The target was the PID domain of human Rab GTPase-activating protein 1.

Target sequence: EDSVVFSKLTYLGCASVNAPRSEVEALRMMSILRSQCQISLDVTLSVPNVSEGIVRLLDPQTNTEIANYPIYKILFCVRGHDGTPESDCFAFTESHYNAELFRIHVFRCEIQEAVSRILYSFATAFRRSAKQTPLSATAAPQTPDSDIFTFSVSLEI

Starting minibinder: REALRRLREAAYRLFEEKIPLMLRRAREIRARGEGAEEEAERFMRRFIELANYHLGEIMILEEEAR

Modelled complex:
């Protein structure tokens, strides 16, 4: 599978969050981390194009992996609003499955237009499966968990 | 276009309602004993993949509307 690589990013840090999909909380943490960052780290971000892939944070000088985040553990992506100091920023929230711990990671793009491309890359990864089984095509009732069916049906509008 | 904002808000609300329930369900699966850890992980992975599929669609549409 292919990955899209984004350079000229600055990692502003991470923080624990209580609601991993609250846009309000995420934007607040983005603002805090952007304003209070004491040491920023230049990074390269590799975003896979399938949901089975792994987002990788790389050192731009050595190309060595600093961290990785499997796509299936990423619960939320958000960008800063236009007209705010965070308009060049984006963030994603990761979770440790079953640990109920959530952490937001915030980045600043030197090239503000790259934020859209990064969000497209995440969205592409969220929507593509290497197995070619589109999740929207069926409710797959192989498990007894009707909550998954209800969630899927509710979102297919 | 205004429908996209409404759809995004509905998806976020659904996440707020469903993630805690799914985490509780995963804990219940894990509590069943031996071998249940893999089942609990598969359950949560399936839920997150479905949720993210829909959020990805909304993200693309919102960026195209900017």
């Amino acid at each position: 599978e292919d990955s899209v690589v984004f350079s000229k990013l600055t990692y502003l840090g991470c923080a624990s969050v209580n609601a991993p999909r609250s846009e309000v909380e995420a934007l607040r943490m983005m603002s805090i981390l952007r304003s209070q960052c004491q040491i920023s780290l230049d990074v390269t971000l590799s975003v896979p194009n399938v949901s089975e892939g792994i987002v990788r944070l790389l050192d731009p000088q050595t190309n060595t992996e600093i961290a990785n985040y499997p796509i299936y553990k990423i619960l939320f992506c958000v960008r800063g609003h236009d007209g705010t100091p965070e308009s060049d920023c984006f963030a994603f929230t990761e979770s440790h499955y079953n640990a109920e711990l959530f952490r937001i990671h915030v980045f600043r793009c030197e090239i503000q237009e790259a934020v859209s491309r990064i969000l497209y890359s995440f969205a592409t990864a969220f929507r593509r499966s290497a197995k070619q089984t589109p999740l929207s095509a069926t409710a797959a009732p192989q498990t007894p968990d009707s909550d998954i069916f209800t969630f899927s049906v509710s979102l297919e509008i | 276009r205004e429908a996209l904002r409404r759809l995004r808000e509905a998806a976020y609300r659904l996440f707020e309602e469903k993630i805690p329930l799914m985490l509780r369900r995963a804990r219940e699966i894990r509590a069943r004993g031996e071998g249940a850890e893999e089942e609990a992980e598969r359950f949560m992975r399936r839920f997150i993949e479905l949720a993210n599929y829909h959020l990805g669609e909304i993200m693309i549409l919102e960026e195209e509307a900017r």

Nothing was measured at the bench; all structures and binding outcomes were computed.

The first round put leucine in place of Phe15 and asparagine in place of Glu16, on the binder's first helix. The variant was predicted to bind about as well as the starting design, which remained the template for further mutations. Both original residues had rested against target Arg21, and Phe15 also against target Phe151. The variant could not be placed reliably, so the tie said little about either contact.

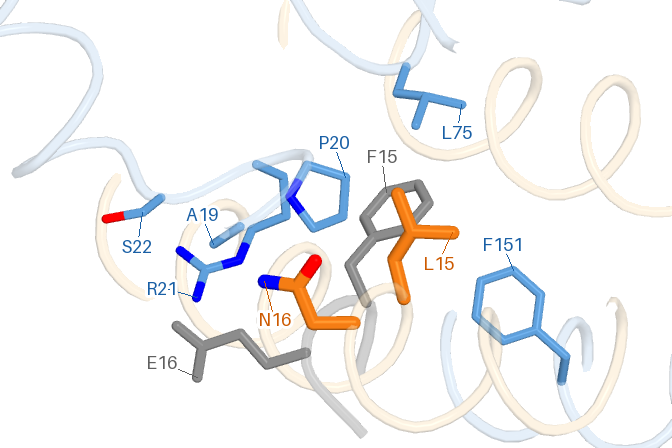
Leucine in place of Phe15 and asparagine in place of Glu16, near target Arg21 and Phe151, with old side chains gray, new ones orange and target residues blue. Each close-up shows one of several predicted models, with close polar atoms joined by dashes; the text counts only contacts that most of the models share.

With histidine in place of Lys18, methionine in place of Leu50 and valine in place of Asn52, predicted binding was weaker. Lys18 had touched target Phe151, while on the second helix Leu50 had met target Leu135, Ile148 and Ser152. Valine could not reproduce the hydrogen bond from Asn52 to the backbone of target Ile74, a possible cost, though the new pose was uncertain.

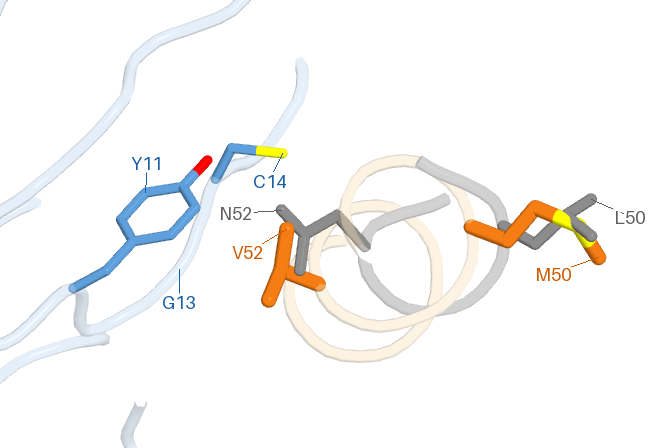
Valine in place of Asn52 and methionine in place of Leu50, with the old binder overlaid on the new pose near target Tyr11, Gly13 and Cys14.

Arginine in place of both Lys18 and Met44 marked a computed regression from the template. The old side chains had lain against target Phe151 and Tyr97, respectively. Without a dependable pose, neither mutation could be singled out.

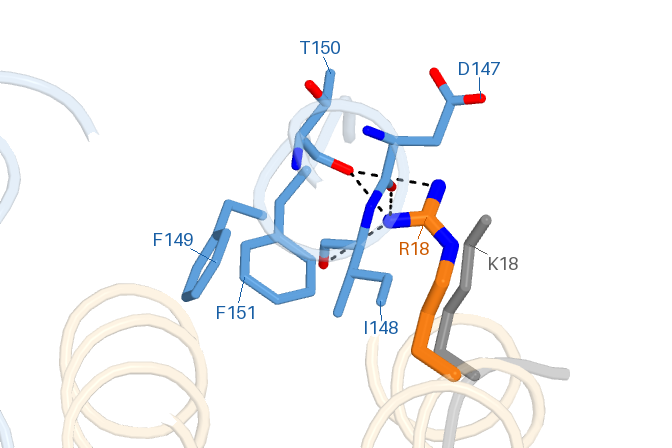
Arginine in place of Lys18, beside the target stretch from Asp147 to Phe151.

The predicted effect of tyrosine in place of Ile48, on the second helix, was strongly positive, and this variant became the template. Tyrosine kept isoleucine's contacts with target Tyr72 and Leu75, reached target Ser95 and Ala99, and hydrogen-bonded to that serine. The site seemed to suit a long aromatic side chain with a polar tip.

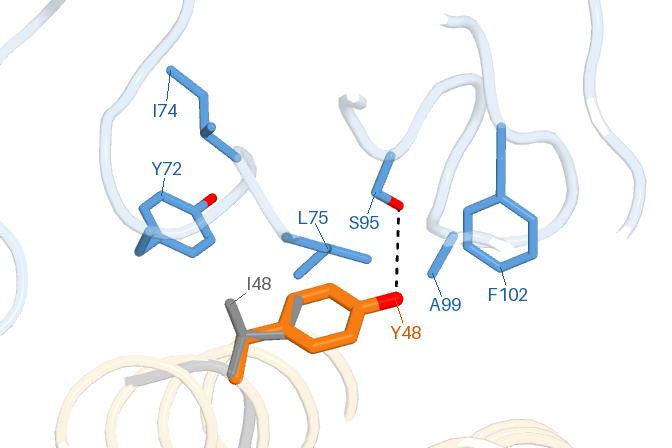
Tyrosine in place of Ile48, among target Tyr72, Leu75, Ser95 and Ala99.

A variant with asparagine in place of Glu16, histidine in place of Ile19 and phenylalanine in place of His54 was modelled as a compromised binder. Position 16 lost target Ala19, position 19 lost target Pro20, and position 54 moved from target Leu155 to Phe149 and Val153. The whole pose shifted, and binder Leu14 left target Phe151 and Leu155, so the cost may have been spread across the interface.

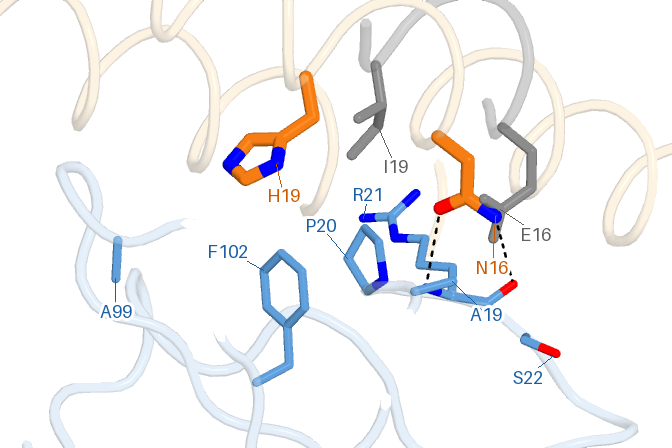
Asparagine in place of Glu16 and histidine in place of Ile19, near target Pro20, Arg21 and Phe102.

With asparagine in place of Glu16 and isoleucine in place of Tyr48, the design was expected to be a far inferior binder. Asn16 preserved the hydrogen bond to the backbone of target Arg21, but Ile48 gave up target Ser95 and Ala99. Undoing the earlier gain at position 48 was the likelier cause.

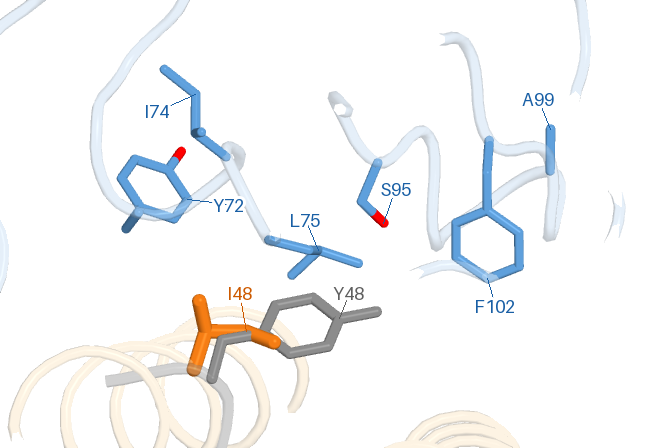
Isoleucine in place of Tyr48, with target Tyr72, Leu75, Ser95 and Ala99.

The next round combined aspartate in place of Tyr12, histidine in place of Ile19 and leucine in place of Glu49, a predicted improvement on the template. All three were carried forward. Asp12 kept target Arg21 but lost Phe76, and His19 kept target Phe102 but lost Pro20. Leu49 settled against target Tyr72, which glutamate had only grazed. A hydrophobic partner for that ring plausibly helped, although no variant tested it alone.

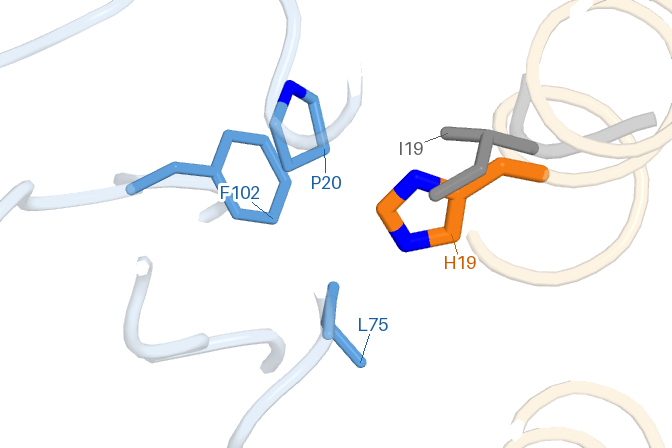
Histidine in place of Ile19, near target Pro20, Leu75 and Phe102.

Leucine in place of Phe15, together with isoleucine in place of Tyr48, had a strongly negative effect on computed binding. Leu15 traded target Leu75 for Pro20, while Ile48 lost target Tyr97 and the hydrogen bond to target Ser95. Removal of the tyrosine was again a likely contributor.

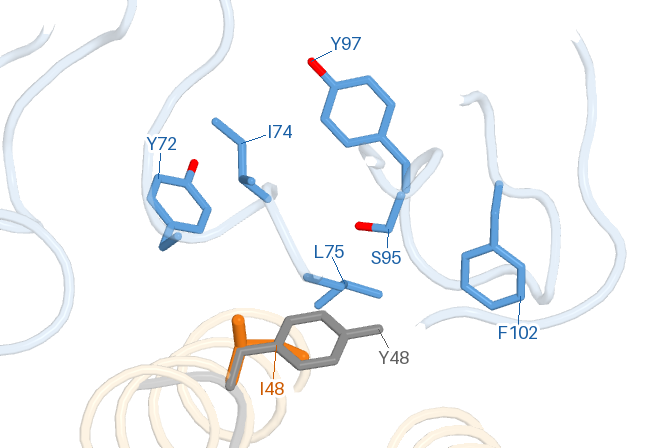
Isoleucine in place of Tyr48, beside target Tyr72, Leu75, Ser95 and Tyr97.

The variant with glutamate in place of Leu50 and phenylalanine in place of His54 behaved in the predictions much like the template, and was not adopted. Glu50 hydrogen-bonded to the backbone of target Phe151 and Ser152 and to the serine's side chain, while Phe54 left target Leu155 for Ser152 and Glu156. Losses elsewhere, including the salt bridge from binder Arg25 to target Asp147, may have cancelled the benefit of the new bonds.

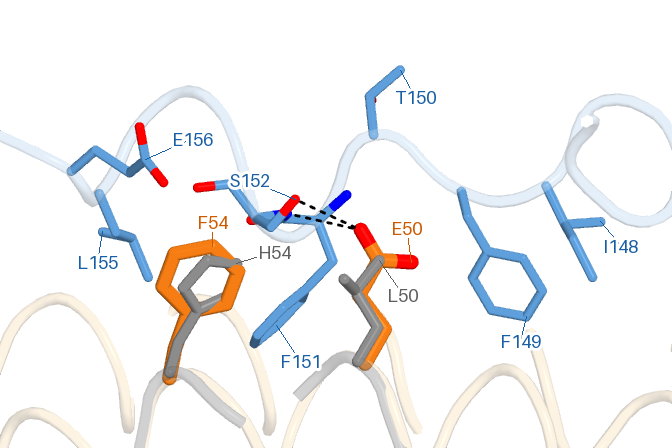
Glutamate in place of Leu50 and phenylalanine in place of His54, near target Phe151, Ser152, Leu155 and Glu156.

With aspartate in place of Tyr48 and tyrosine in place of Met59, predicted binding fell sharply. Met59, further along the second helix, had nestled among target Cys77, Leu119, Ala123 and Phe126. Crowding there and a short, charged side chain at position 48 were both plausible problems, but no trustworthy pose emerged to support either.

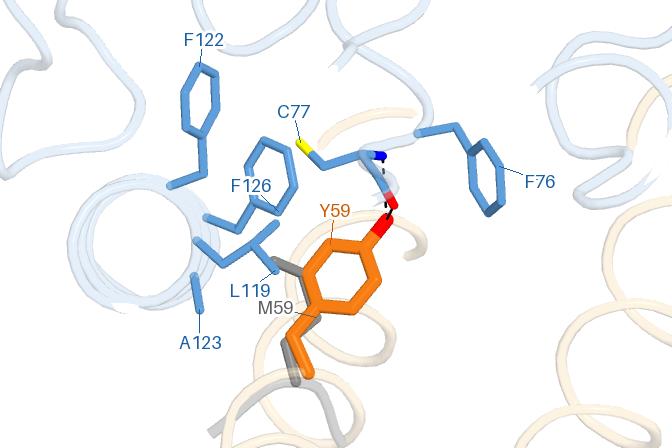
Tyrosine in place of Met59, with target Cys77, Leu119, Ala123 and Phe126.

Tyrosine in place of His19 and aspartate in place of Leu55 amounted to a large computed regression. Tyr19 retained target Phe102 and added a hydrogen bond to the backbone of target Ala99. Asp55, on the second helix, stayed by target Arg21 but lost Phe126. Swapping hydrophobic packing for a charge may have been costly, though the two mutations were not separated.

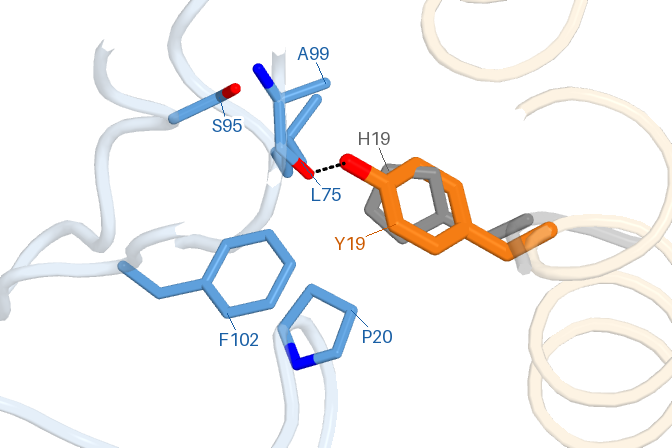
Tyrosine in place of His19, near target Pro20, Ala99 and Phe102.

The modelled effect of methionine in place of Asp12, aspartate in place of Glu16 and glutamate in place of Leu49 was roughly neutral, leaving the template unchanged. Met12 regained target Phe76, whereas the shorter Asp16 made no lasting contact. Glu49 still touched target Tyr72 but sat near the like charge of target Glu52. Gains and losses may have balanced.

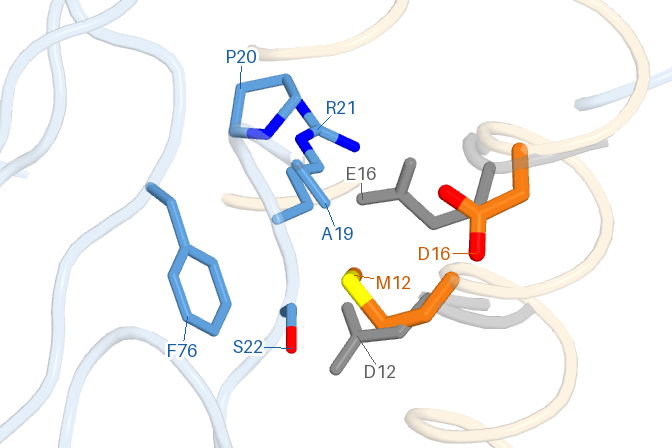
Methionine in place of Asp12 and aspartate in place of Glu16, near target Ala19, Arg21 and Phe76.

A variant carrying lysine in place of Glu16 and tryptophan in place of Gly56 was predicted to be a severely compromised binder. Lys16 lost the hold on target Ala19 and Arg21. Gly56 had only brushed the target from the second helix, whereas tryptophan pressed against target Ile74, Cys77, Leu119, Phe122, Ala123 and Phe126. The pose shifted, and binder Leu14 and Phe15 left target Phe151, suggesting that the added bulk came at the expense of the overall fit.

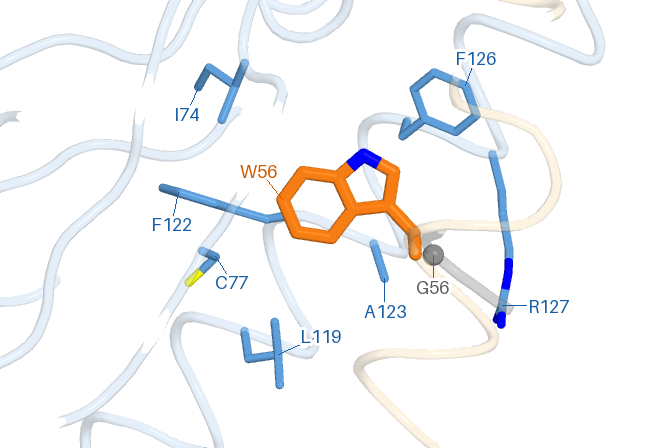
Tryptophan in place of Gly56, among target Ile74, Cys77, Phe122 and Phe126.

With leucine alone installed in place of Arg45, on the second helix, the design was expected to bind far less well. Both side chains lay against target Tyr72, so the local contacts did not explain the drop. Elsewhere, binder Phe15 lost target Phe151, but it was unclear whether that mattered.

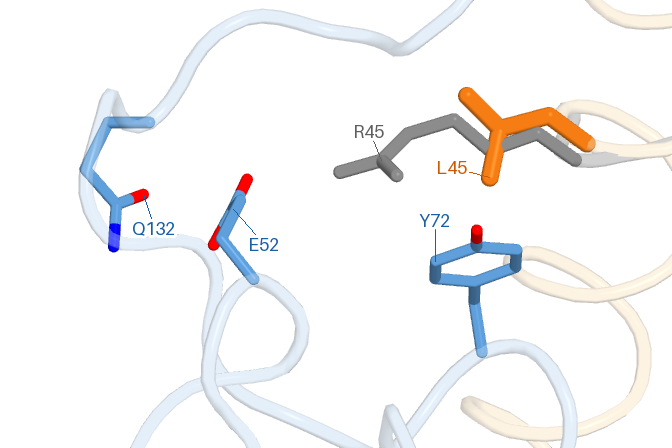
Leucine in place of Arg45, with target Glu52, Tyr72 and Gln132.

Valine in place of Tyr48 was a step down from the template in predicted binding. Valine still touched target Tyr72, Leu75 and Tyr97, but no longer reached Ser95. This single mutation supported the inference that tyrosine's length and hydroxyl supplied something a small hydrophobic residue could not.

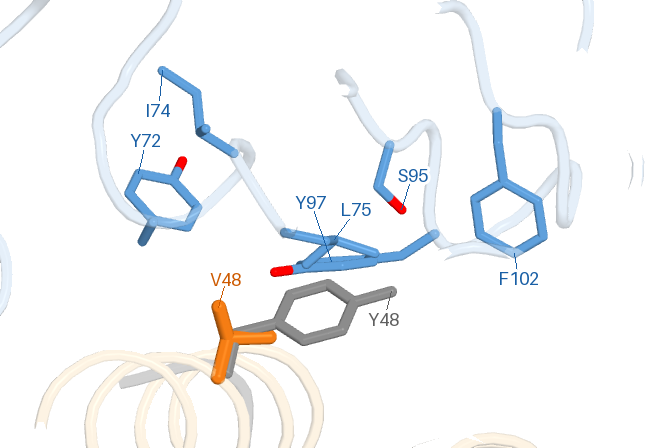
Valine in place of Tyr48, among target Tyr72, Leu75, Ser95 and Tyr97.

The computed effect of isoleucine in place of Tyr48 and phenylalanine in place of His54 was strongly negative. Phe54 maintained the contact with target Leu155, while Ile48 lost target Ser95 and Tyr97, pointing once more to position 48.

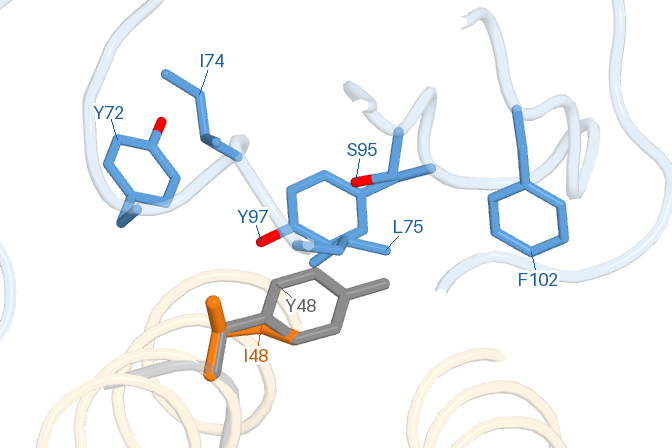
Isoleucine in place of Tyr48, near target Leu75, Ser95, Tyr97 and Phe102.

The variant with asparagine in place of Glu16 and alanine in place of Tyr53 was modelled as an improved binder and became the template. Asn16 exchanged target Ala19 for Pro20 and kept the hydrogen bond to the backbone of target Arg21. On the second helix, Ala53 only skimmed target Phe126 and Arg127, where tyrosine had leaned on the arginine. Shedding bulk may have helped, since Asn16 had accompanied no gain before, but the contacts offered no clear explanation.

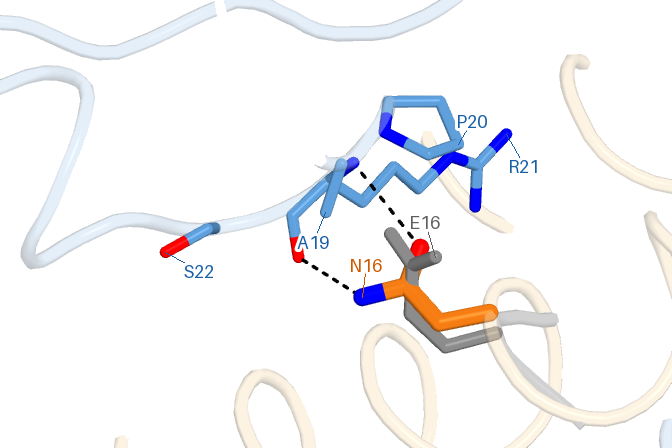
Asparagine in place of Glu16, beside target Ala19, Pro20, Arg21 and Ser22.

With glutamate in place of Leu55, the design was predicted to be an inferior binder. Glu55 kept target Arg21 and Phe126, added target Phe76 and even formed a salt bridge with the arginine. As with aspartate earlier, the cost of drawing a carboxylate out of water may have outweighed any attraction to target Arg21.

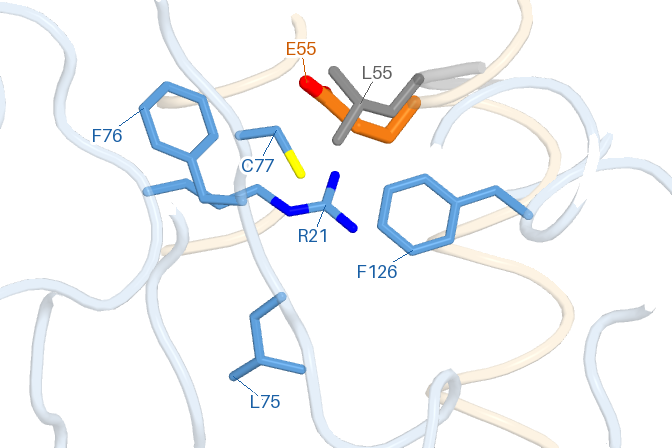
Glutamate in place of Leu55, among target Arg21, Phe76 and Phe126.

The best design overall carried Asp12, Asn16, His19, Tyr48, Leu49 and Ala53. It was predicted to bind far better than the starting minibinder, through a confidently modelled interface.

Final sequence: REALRRLREAADRLFNEKHPLMLRRAREIRARGEGAEEEAERFMRRFYLLANAHLGEIMILEEEAR

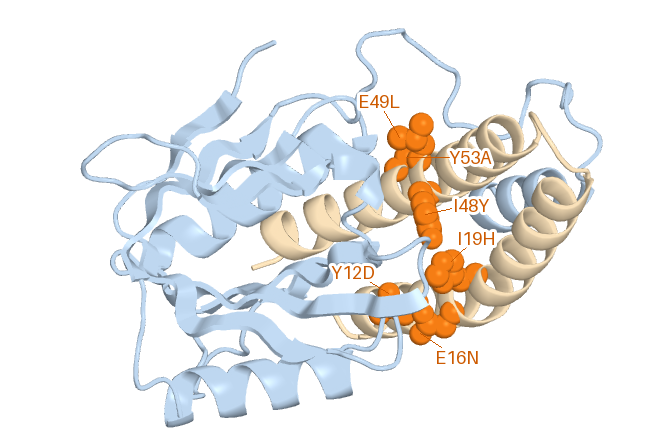
The whole final complex, with the target pale blue, the binder pale orange and side chains that differ from the start as orange spheres.

The predictions for this target most clearly favored tyrosine at binder position 48. It reached target Ser95 in earlier templates, although only its contact with target Leu75 persisted in the final model. They also favored keeping Arg45 beside target Tyr72, and an uncharged, hydrophobic Leu55 against target Arg21 and Phe126. Asp12, His19 and Leu49 were supported only as a group, and Asn16 and Ala53 only as a pair.

The rest of the modelled interface was not tested residue by residue. It set the binder's hydrophobic Leu14 and Phe47 against target Phe151, Phe15 against target Pro20, Arg21 and Leu75, and Met59 and Ile60 against the target helix around Ala123. Binder amides at positions 16 and 52 hydrogen-bonded to the target backbone, while binder Arg25, Glu63 and Arg66 paired with target Asp145, Arg79 and Asp82, respectively.

The predictions argued against smaller side chains at binder position 48, leucine at 45 and acids at 55, and, less certainly, against bulky aromatics at 56 and 59. An extra hydrogen bond, salt bridge or patch of packing was not by itself enough to improve predicted binding.